The target is aminopeptidase N from Camponotus floridanus.

Target sequence: MQSVLDVSIQSIYNLEDKIINWTQLNHYPVINIKRTYNTNWLNVSIENSTNMWIFVNITTQSHSNLNKTLPKVWLLPHKPYQLQTIDFIDKNDWVLANIQSGCYRVNYDAENWSRLSKYLNFNAFDNIHVLDRAKIIDDTFHFLMTGRLNSTVFLDISHYLCRDADYIAWYPMFKNLEYMSNFFVFPESALIKV

Starting nanobody, numbered sequentially along the chain: QVQLVESGGGLVQAGGSLRLSCAASGSISGMATVGWYRQAPGKQREVVATSDQQGFARYADSVKGRFTISRDNDKNTVDLQMNNLKPEDTADYYCRAVRQKSEDEVDNYWGQGTQVTVSS

Co-folded model of the target and the binder:
């Protein structure tokens, strides 16, 4: 349970930081992780050019429970893609580029988003680290707002938050709603202050 | 185009050893992965061992500790040392190599297979 003061302070502080950072961070890399289910290939690629090496650390549903990982993925300026053959992954697993991978956004194929959504809503969601859950919410909202994700996918995934009491997992949703509120001026919303 | 030719299969008693070799007609140093797969009669093909582009080996749980994959990029060979063989290791063994030429262009190469039979 969050105090009203605690939420208010973090929201104000983070909104100012967010506005400043969005002018600089709205152009940071989007990593695509696209799985081909009949061949068990995982294609990891970057949409935007960068002059930096990009590290991607991928975990899976079964490997997150067994402490096993896929090989490390590095994307290079001259080779901004890398194929992983994932023959050891259960065909029904989801995959996830965890927060340890770095400061970039991650998009998946539609089936993997569906698997993550089902897992968060109907399974032991806390097997996914709280920062990774928060990243999922933040990334899917960004992709919704930039037209890269169907709204039903975002809504289905974010519905799991009804089960999650952790403020860190909720934080991206609060930030995004405050951003939307300040962007749209509503007389009625100005009357409700806490 | 790369051709893969397996050799070293045969009949062996349980507890014995075999070494499978896969010779590639071209360079394997740029392959995203190379590996060995097997298919027992009436079963689906399953992964046995792989070596990724960085040379890290991974093994199916059923063979871990008994099998060792080795990749020689200079000789363009992928070998599988199989120790302490069991009757359930009986299968056709296939060499595989996967090359990613571009983001959207992936070549997948399979060998013709070599039979391994482990008698009890």

All structures and binding outcomes here are computed predictions that only experiments could confirm.

Q: If we swap in R58S, is the binder predicted to hold onto the target any differently?

A: Yes, it is predicted to lose much of its hold. In the starting design, R58 of the binder's CDR2 lies against F88, an aromatic residue in a target loop. With serine there, the binder cannot be placed reliably on the target. Serine may be too short to cover the ring as arginine's long side chain does. The starting design stays.

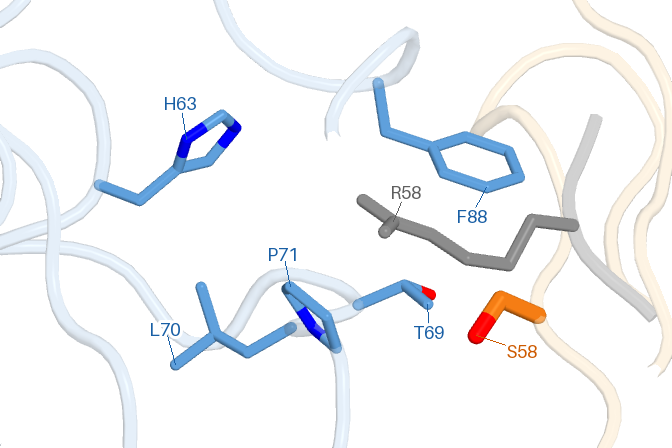
R58S, with the old side chain in gray, the new one in orange, and target residues including T69, P71 and F88 in blue. Here and below, any dashes link polar atoms that lie close in one sampled model; a bond that most other predictions lack is treated as absent in the text.

Q: Up, down, or flat: predicted binding after T33Q?

A: Down. The binder's T33, in CDR1, rests against T85 on a target strand. Glutamine keeps that contact and adds a hydrogen bond to T85, so the contacts alone do not explain the decline. Perhaps a longer, more flexible side chain costs more to fit here than the bond repays. T33 is kept.

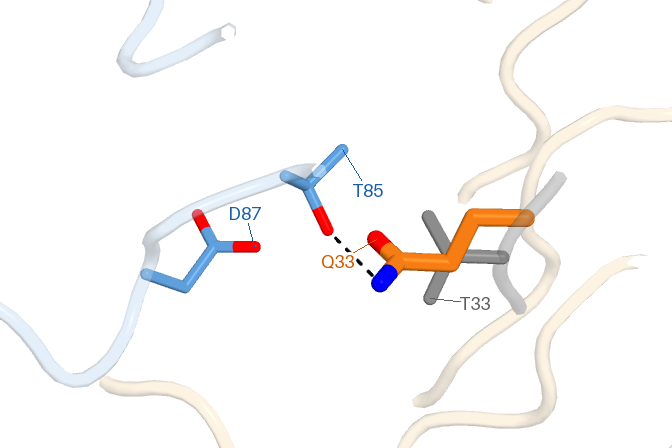
T33Q beside the target's T85 and D87.

Q: Is the A32Y/S102V candidate expected to bind more tightly than the best design so far?

A: No, it is expected to bind far less tightly. Before the change, A32 in CDR1 sits against the target's L83, while S102 in CDR3 only grazes the target's Y81. Afterward, no dependable bound arrangement emerges. A tyrosine ring may crowd a space suited to alanine's methyl group, though the two mutations cannot be judged separately. Both are dropped.

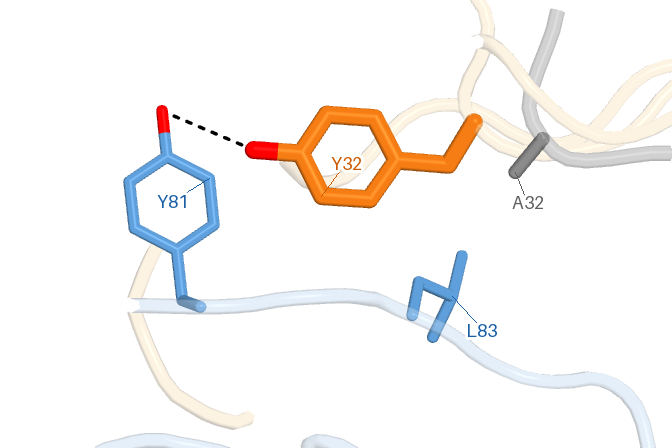
A32Y with the target's Y81 and L83.

Q: Answer with up, down, or flat: how does Q53Y/Y59A affect predicted binding?

A: Up. Both positions are in CDR2. Q53 only brushes the target's K79 and Q82, whereas tyrosine lies against Q82 and hydrogen bonds to the backbone of the target's W74. The binder's neighbouring Q54 also gains a hydrogen bond, to the backbone of the target's K72. Position 59 has little contact with the target's F88 as either tyrosine or alanine.

The new contacts point to Y53, whose broad ring and hydroxyl suit a surface with exposed polar groups, but this candidate does not isolate it. Both mutations are carried forward.

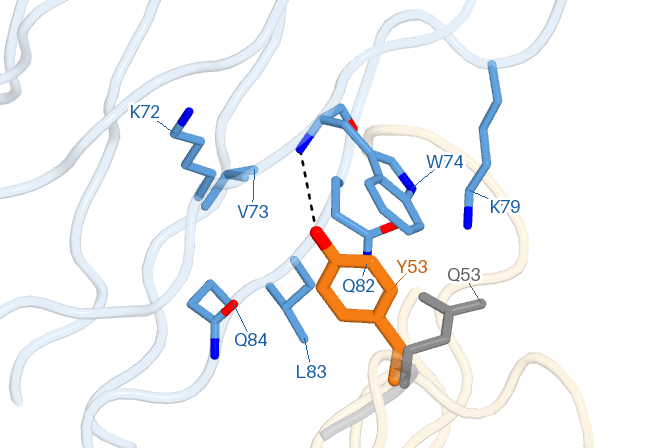
Q53Y among target residues including K72, W74, K79 and Q82.

Q: If we swap in R58Q/V106I, does the binder's modelled hold on the target change?

A: Yes, it is predicted to hold on better. In the best design so far, the binder's R58 lies against the target's F88 and hydrogen bonds to the target backbone at T69. Glutamine gives up that bond and the positive charge but still reaches F88. In CDR3, isoleucine at 106 meets the same target residues as valine, W41 and L83, and its extra carbon may fill that hydrophobic patch more fully. Either mutation could account for the gain, and both are kept.

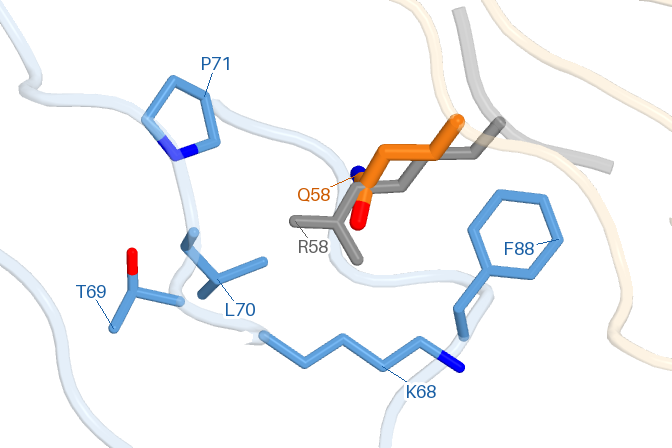
R58Q near target residues including T69, P71 and F88.

Q: Up, down, or flat: computed binding after N108D?

A: Up. N108 in CDR3 leans on the target's W41. Aspartate, nearly the same size, keeps that contact and adds a hydrogen bond, plausibly because a carboxylate is a good acceptor for the indole NH of tryptophan. Nearby, the binder's R96 trades its contact with W41 for a hydrogen bond to the target backbone at T39, and the binder's V98 comes against the target's L83. N108D joins the best design so far.

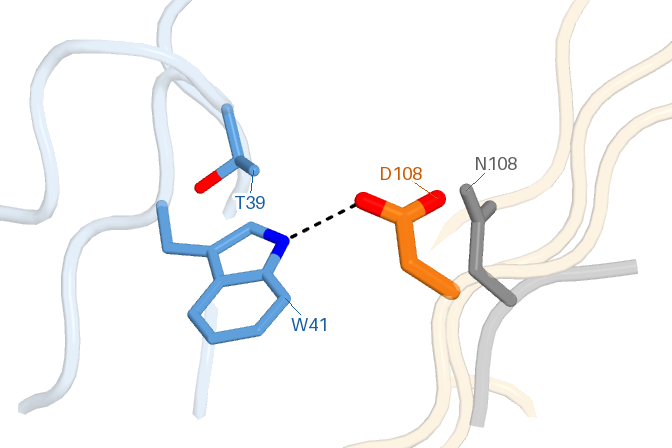
N108D beside the target's T39 and W41.

Q: Is the Q54G candidate predicted to bind more tightly than the best design so far?

A: No, less tightly in the prediction. Q54 in CDR2 hydrogen bonds to the target's W74 and K72 backbone. Glycine has no side chain and makes no lasting contact. The binder's D52 also loses its bond to the target's Q84, and its Y53 lets go of the target's W74 and Q82, which suggests that glycine loosens or reshapes the loop. A new contact between the binder's F56 and the target's T69 does not make up for this. Q54 stays.

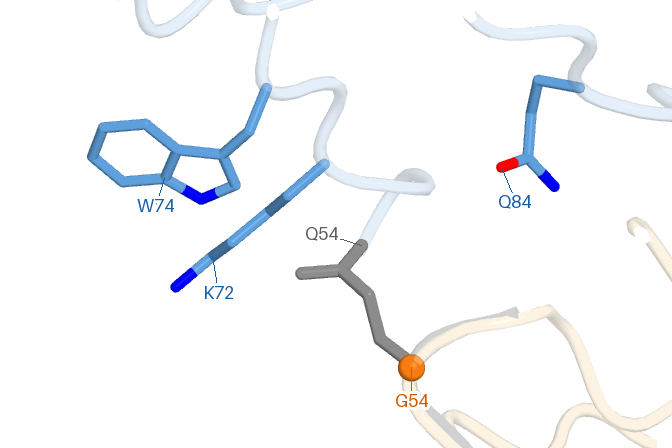
Q54G with the target's K72, W74 and Q84.

Q: Answer with up, down, or flat: how does A32L/S102Q affect modelled binding?

A: Down, by a large margin. Leucine at binder position 32 keeps alanine's contact with the target's L83 and reaches the target's W41 too, while position 102 still only skims the target's Y81. The binder's F56 and Q58 gain contacts along the target loop from T69 to P71. However, its D52, R96 and V98 lose their links to the target's Q84, T39 and L83, respectively.

As with A32Y, extra bulk at 32 may push the binder out of position, although both candidates also change 102. Neither mutation is kept.

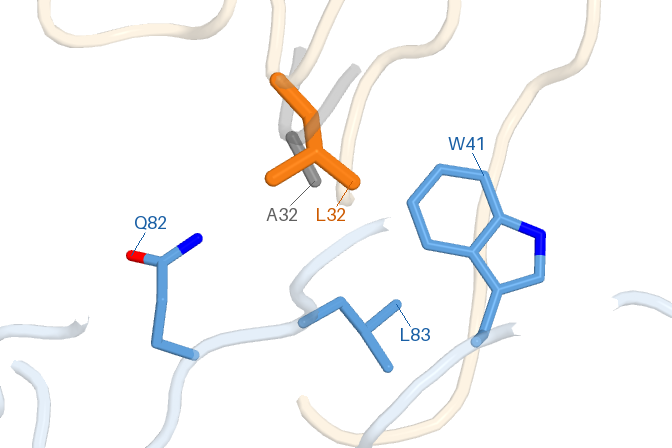
A32L beside the target's W41, Q82 and L83.

Q: If we swap in T33R/V98T, is the binder expected to hold on any differently?

A: Yes, its predicted hold is much weaker. Arginine at 33 preserves the contact and hydrogen bond that threonine now makes with the target's T85, and adds a salt bridge to the target's D87. Threonine at 98 touches the target's W41 as well as L83, but brings a hydroxyl to a hydrophobic patch.

Elsewhere, the binder's D52 and Y53 lose their hydrogen bonds to the target's Q84 and W74, and its Q100 leaves the target's Q82. Either mutation may cause these losses, which seem to outweigh the salt bridge. Both are discarded.

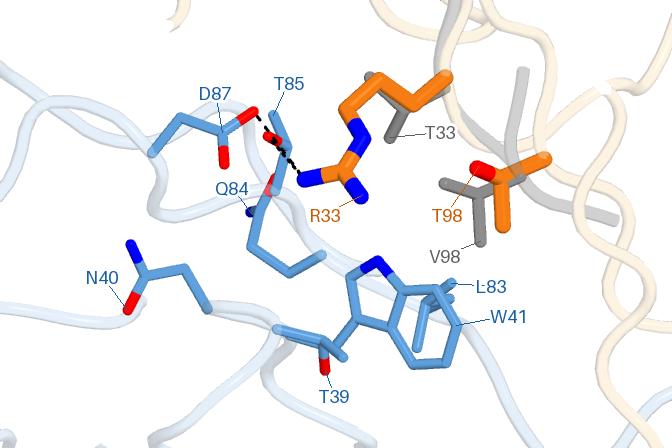
T33R/V98T among target residues including W41, L83, T85 and D87.

Q: Up, down, or flat: predicted binding after Y53L/I106F?

A: Far down. Leucine at binder position 53 lacks tyrosine's ring and hydroxyl, and exchanges the contacts with the target's W74 and Q82 for a faint touch on its K79. Phenylalanine at 106 meets the target's W41 and L83 as isoleucine does, but may be too bulky there. The binder's Q54, R96 and D108 lose their hydrogen bonds to the target's K72, T39 and W41, respectively. With losses near both mutations, both may contribute, and neither is carried forward.

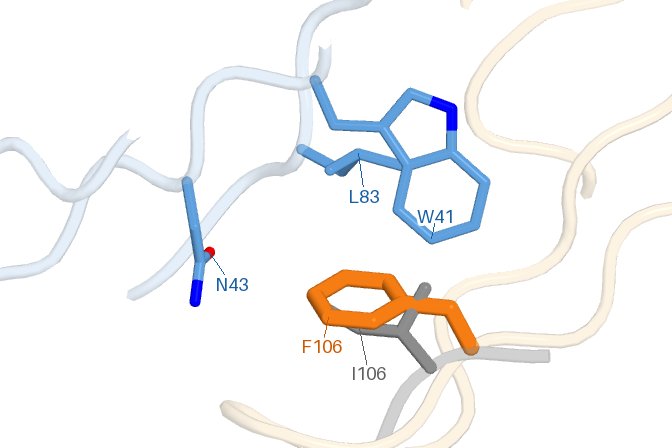
I106F with the target's W41, N43 and L83.

Q: Is the D52Y/Q100T candidate computed to bind more tightly than the best design so far?

A: No, it is computed to bind much less tightly. D52 in CDR2 hydrogen bonds to the target's Q84. Q100 in CDR3 stretches along the target strand from Y81 to L83, bonding to the target's N43 and L83 backbone. The mutated binder has no trustworthy placement. Threonine is probably too short to make glutamine's bonds, and tyrosine may not fit in aspartate's place, but their effects cannot be separated. The best design so far stands.

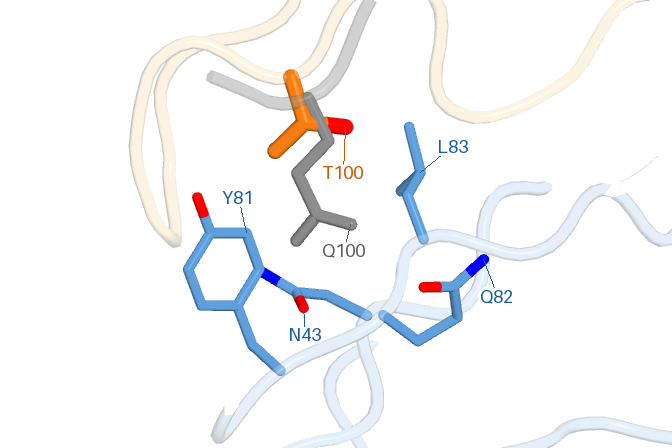
Q100T beside the target's N43, Y81, Q82 and L83.

Q: Answer with up, down, or flat: how does V98I/Q100L affect expected binding?

A: Sharply down. Both CDR3 residues contact the target's L83 beforehand, and after the change the bound structure is too uncertain to read. Leucine is close to glutamine in size, but its side chain cannot hydrogen bond to the target's N43 or L83 backbone. This again suggests that the amide of Q100 matters, although the larger isoleucine at 98 could also interfere. V98 and Q100 remain.

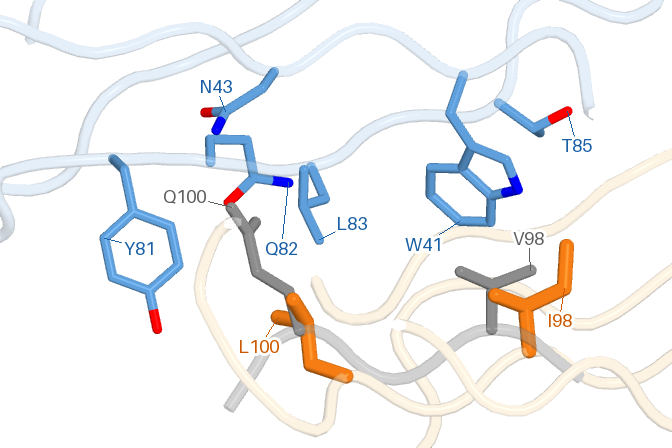
V98I/Q100L among target residues including W41, N43, Y81 and L83.

Q: If we swap in Q58R/R96K, does the predicted hold on the target differ?

A: Yes, the binder is predicted to lose a great deal of hold. R96 in CDR3 forms a salt bridge with the target's D87 and bonds to the target backbone at T39. Lysine keeps the charge but does neither, and merely grazes the target's W41. Arginine's longer reach and broad guanidinium group may be needed to span those sites.

Restoring arginine at 58 keeps the contact with the target's F88 and adds P71, while the binder's D52 and D108 lose their hydrogen bonds. R96K looks the likelier cause, but it is not tested alone. Both mutations are dropped.

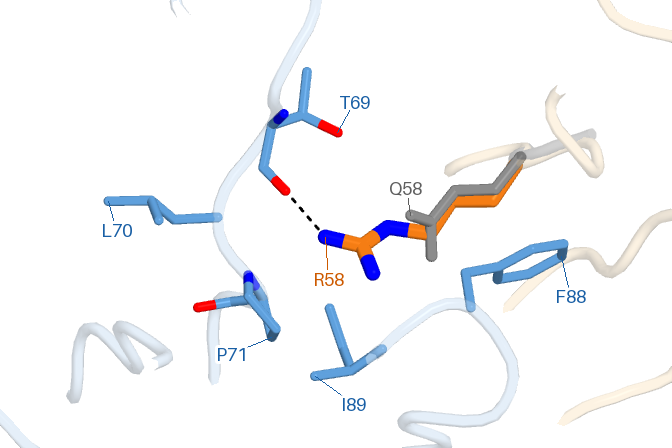
Q58R near target residues including T69, P71 and F88.

Q: Up, down, or flat: modelled binding after D52E?

A: Down. Glutamate has aspartate's charge and one more carbon. Instead of bonding to the target's Q84, it bonds to the target's T85 and rests against its P71. The binder's Y53 loses its contacts with the target's W74 and Q82, and its Q54 loses the bond to the target's K72 backbone. The shorter aspartate appears to keep this part of CDR2 aligned, and it stays.

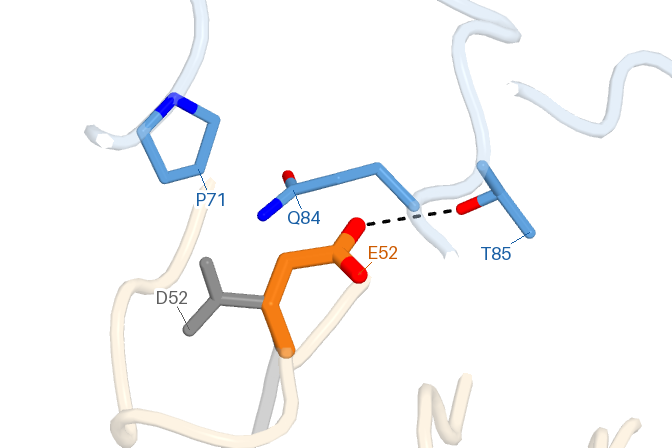
D52E with the target's P71, Q84 and T85.

Q: Is the T33S candidate expected to bind more tightly than the best design so far?

A: No, it is expected to bind about as tightly. Serine keeps threonine's hydroxyl, and it likewise touches and hydrogen bonds to the target's T85. Threonine's methyl group therefore seems dispensable. Together with the glutamine and arginine candidates, this suggests that binder position 33 suits a small polar residue. With no clear gain, T33 is retained.

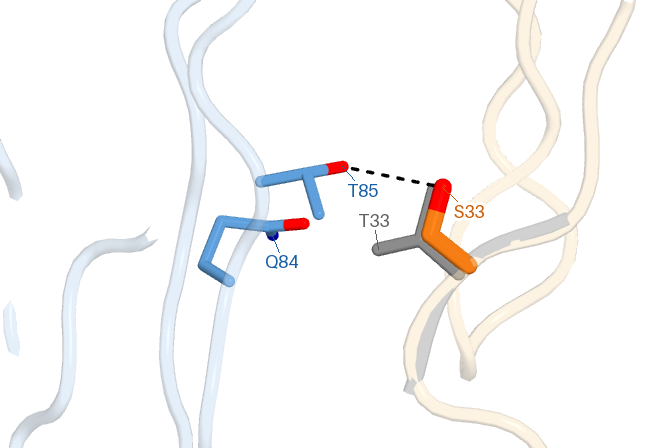
T33S beside the target's Q84 and T85.

Q: Answer with up, down, or flat: how does Y53Q affect computed binding?

A: Down. Returning to glutamine removes the bond to the target's W74 backbone and the contact with its Q82, leaving only a light touch on its K79. The binder's D52, Q54 and F56 also lose their links to the target's Q84, K72 and P71, respectively. This single reversal isolates position 53 and supports the inference that tyrosine helps both directly and by steadying its CDR2 neighbours. Y53 is kept.

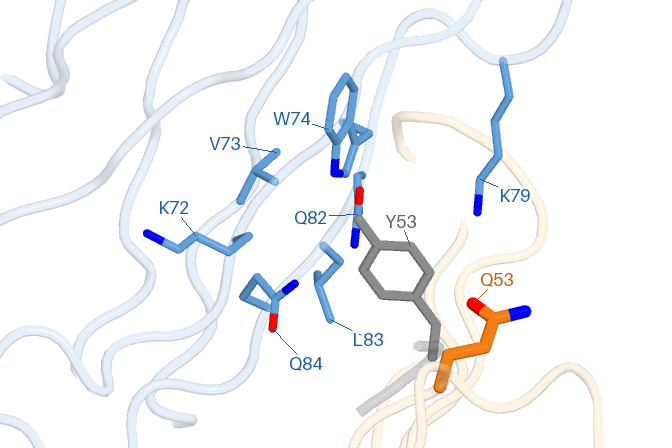
Y53Q among target residues including K72, W74, K79 and Q82.

The best design overall is Q53Y/R58Q/Y59A/V106I/N108D. It is predicted to bind far better than the starting nanobody, and its interface is modelled with confidence.

Final sequence: QVQLVESGGGLVQAGGSLRLSCAASGSISGMATVGWYRQAPGKQREVVATSDYQGFAQAADSVKGRFTISRDNDKNTVDLQMNNLKPEDTADYYCRAVRQKSEDEIDDYWGQGTQVTVSS

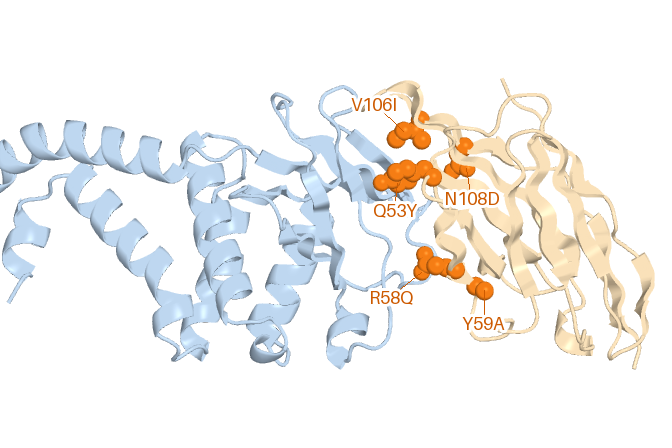
The whole final complex, with the target in pale blue, the binder in pale orange, and side chains that differ from the start as orange spheres.

The predictions favor a CDR3 that covers the target's W41 and L83 with moderately sized aliphatic side chains, V98 and I106, and surrounds them with well-matched polar groups. The amide of Q100 links the target's N43 and L83 backbone, aspartate at 108 bonds to the target's W41, and arginine at 96 spans the target's T39 and D87. The binder's Y37, V47, T50 and E103 also contribute contacts, though no candidate varies them.

In CDR2, the predictions favor a short acid at 52, tyrosine at 53 and glutamine at 54, facing the target's K72, W74, Q82 and Q84. Position 58 does best with a side chain long enough to reach the target's F88, such as glutamine. In CDR1, small residues fare best: alanine at 32, and threonine or serine at 33.

Single mutations argue against lengthening binder positions 33 or 52, or cutting back 54 or 58. Paired mutations argue less firmly against bulk at 32, an aromatic ring at 106, and replacing R96 or Q100. Throughout, the predictions favor preserving the surrounding hydrogen bonds over adding a contact at their expense.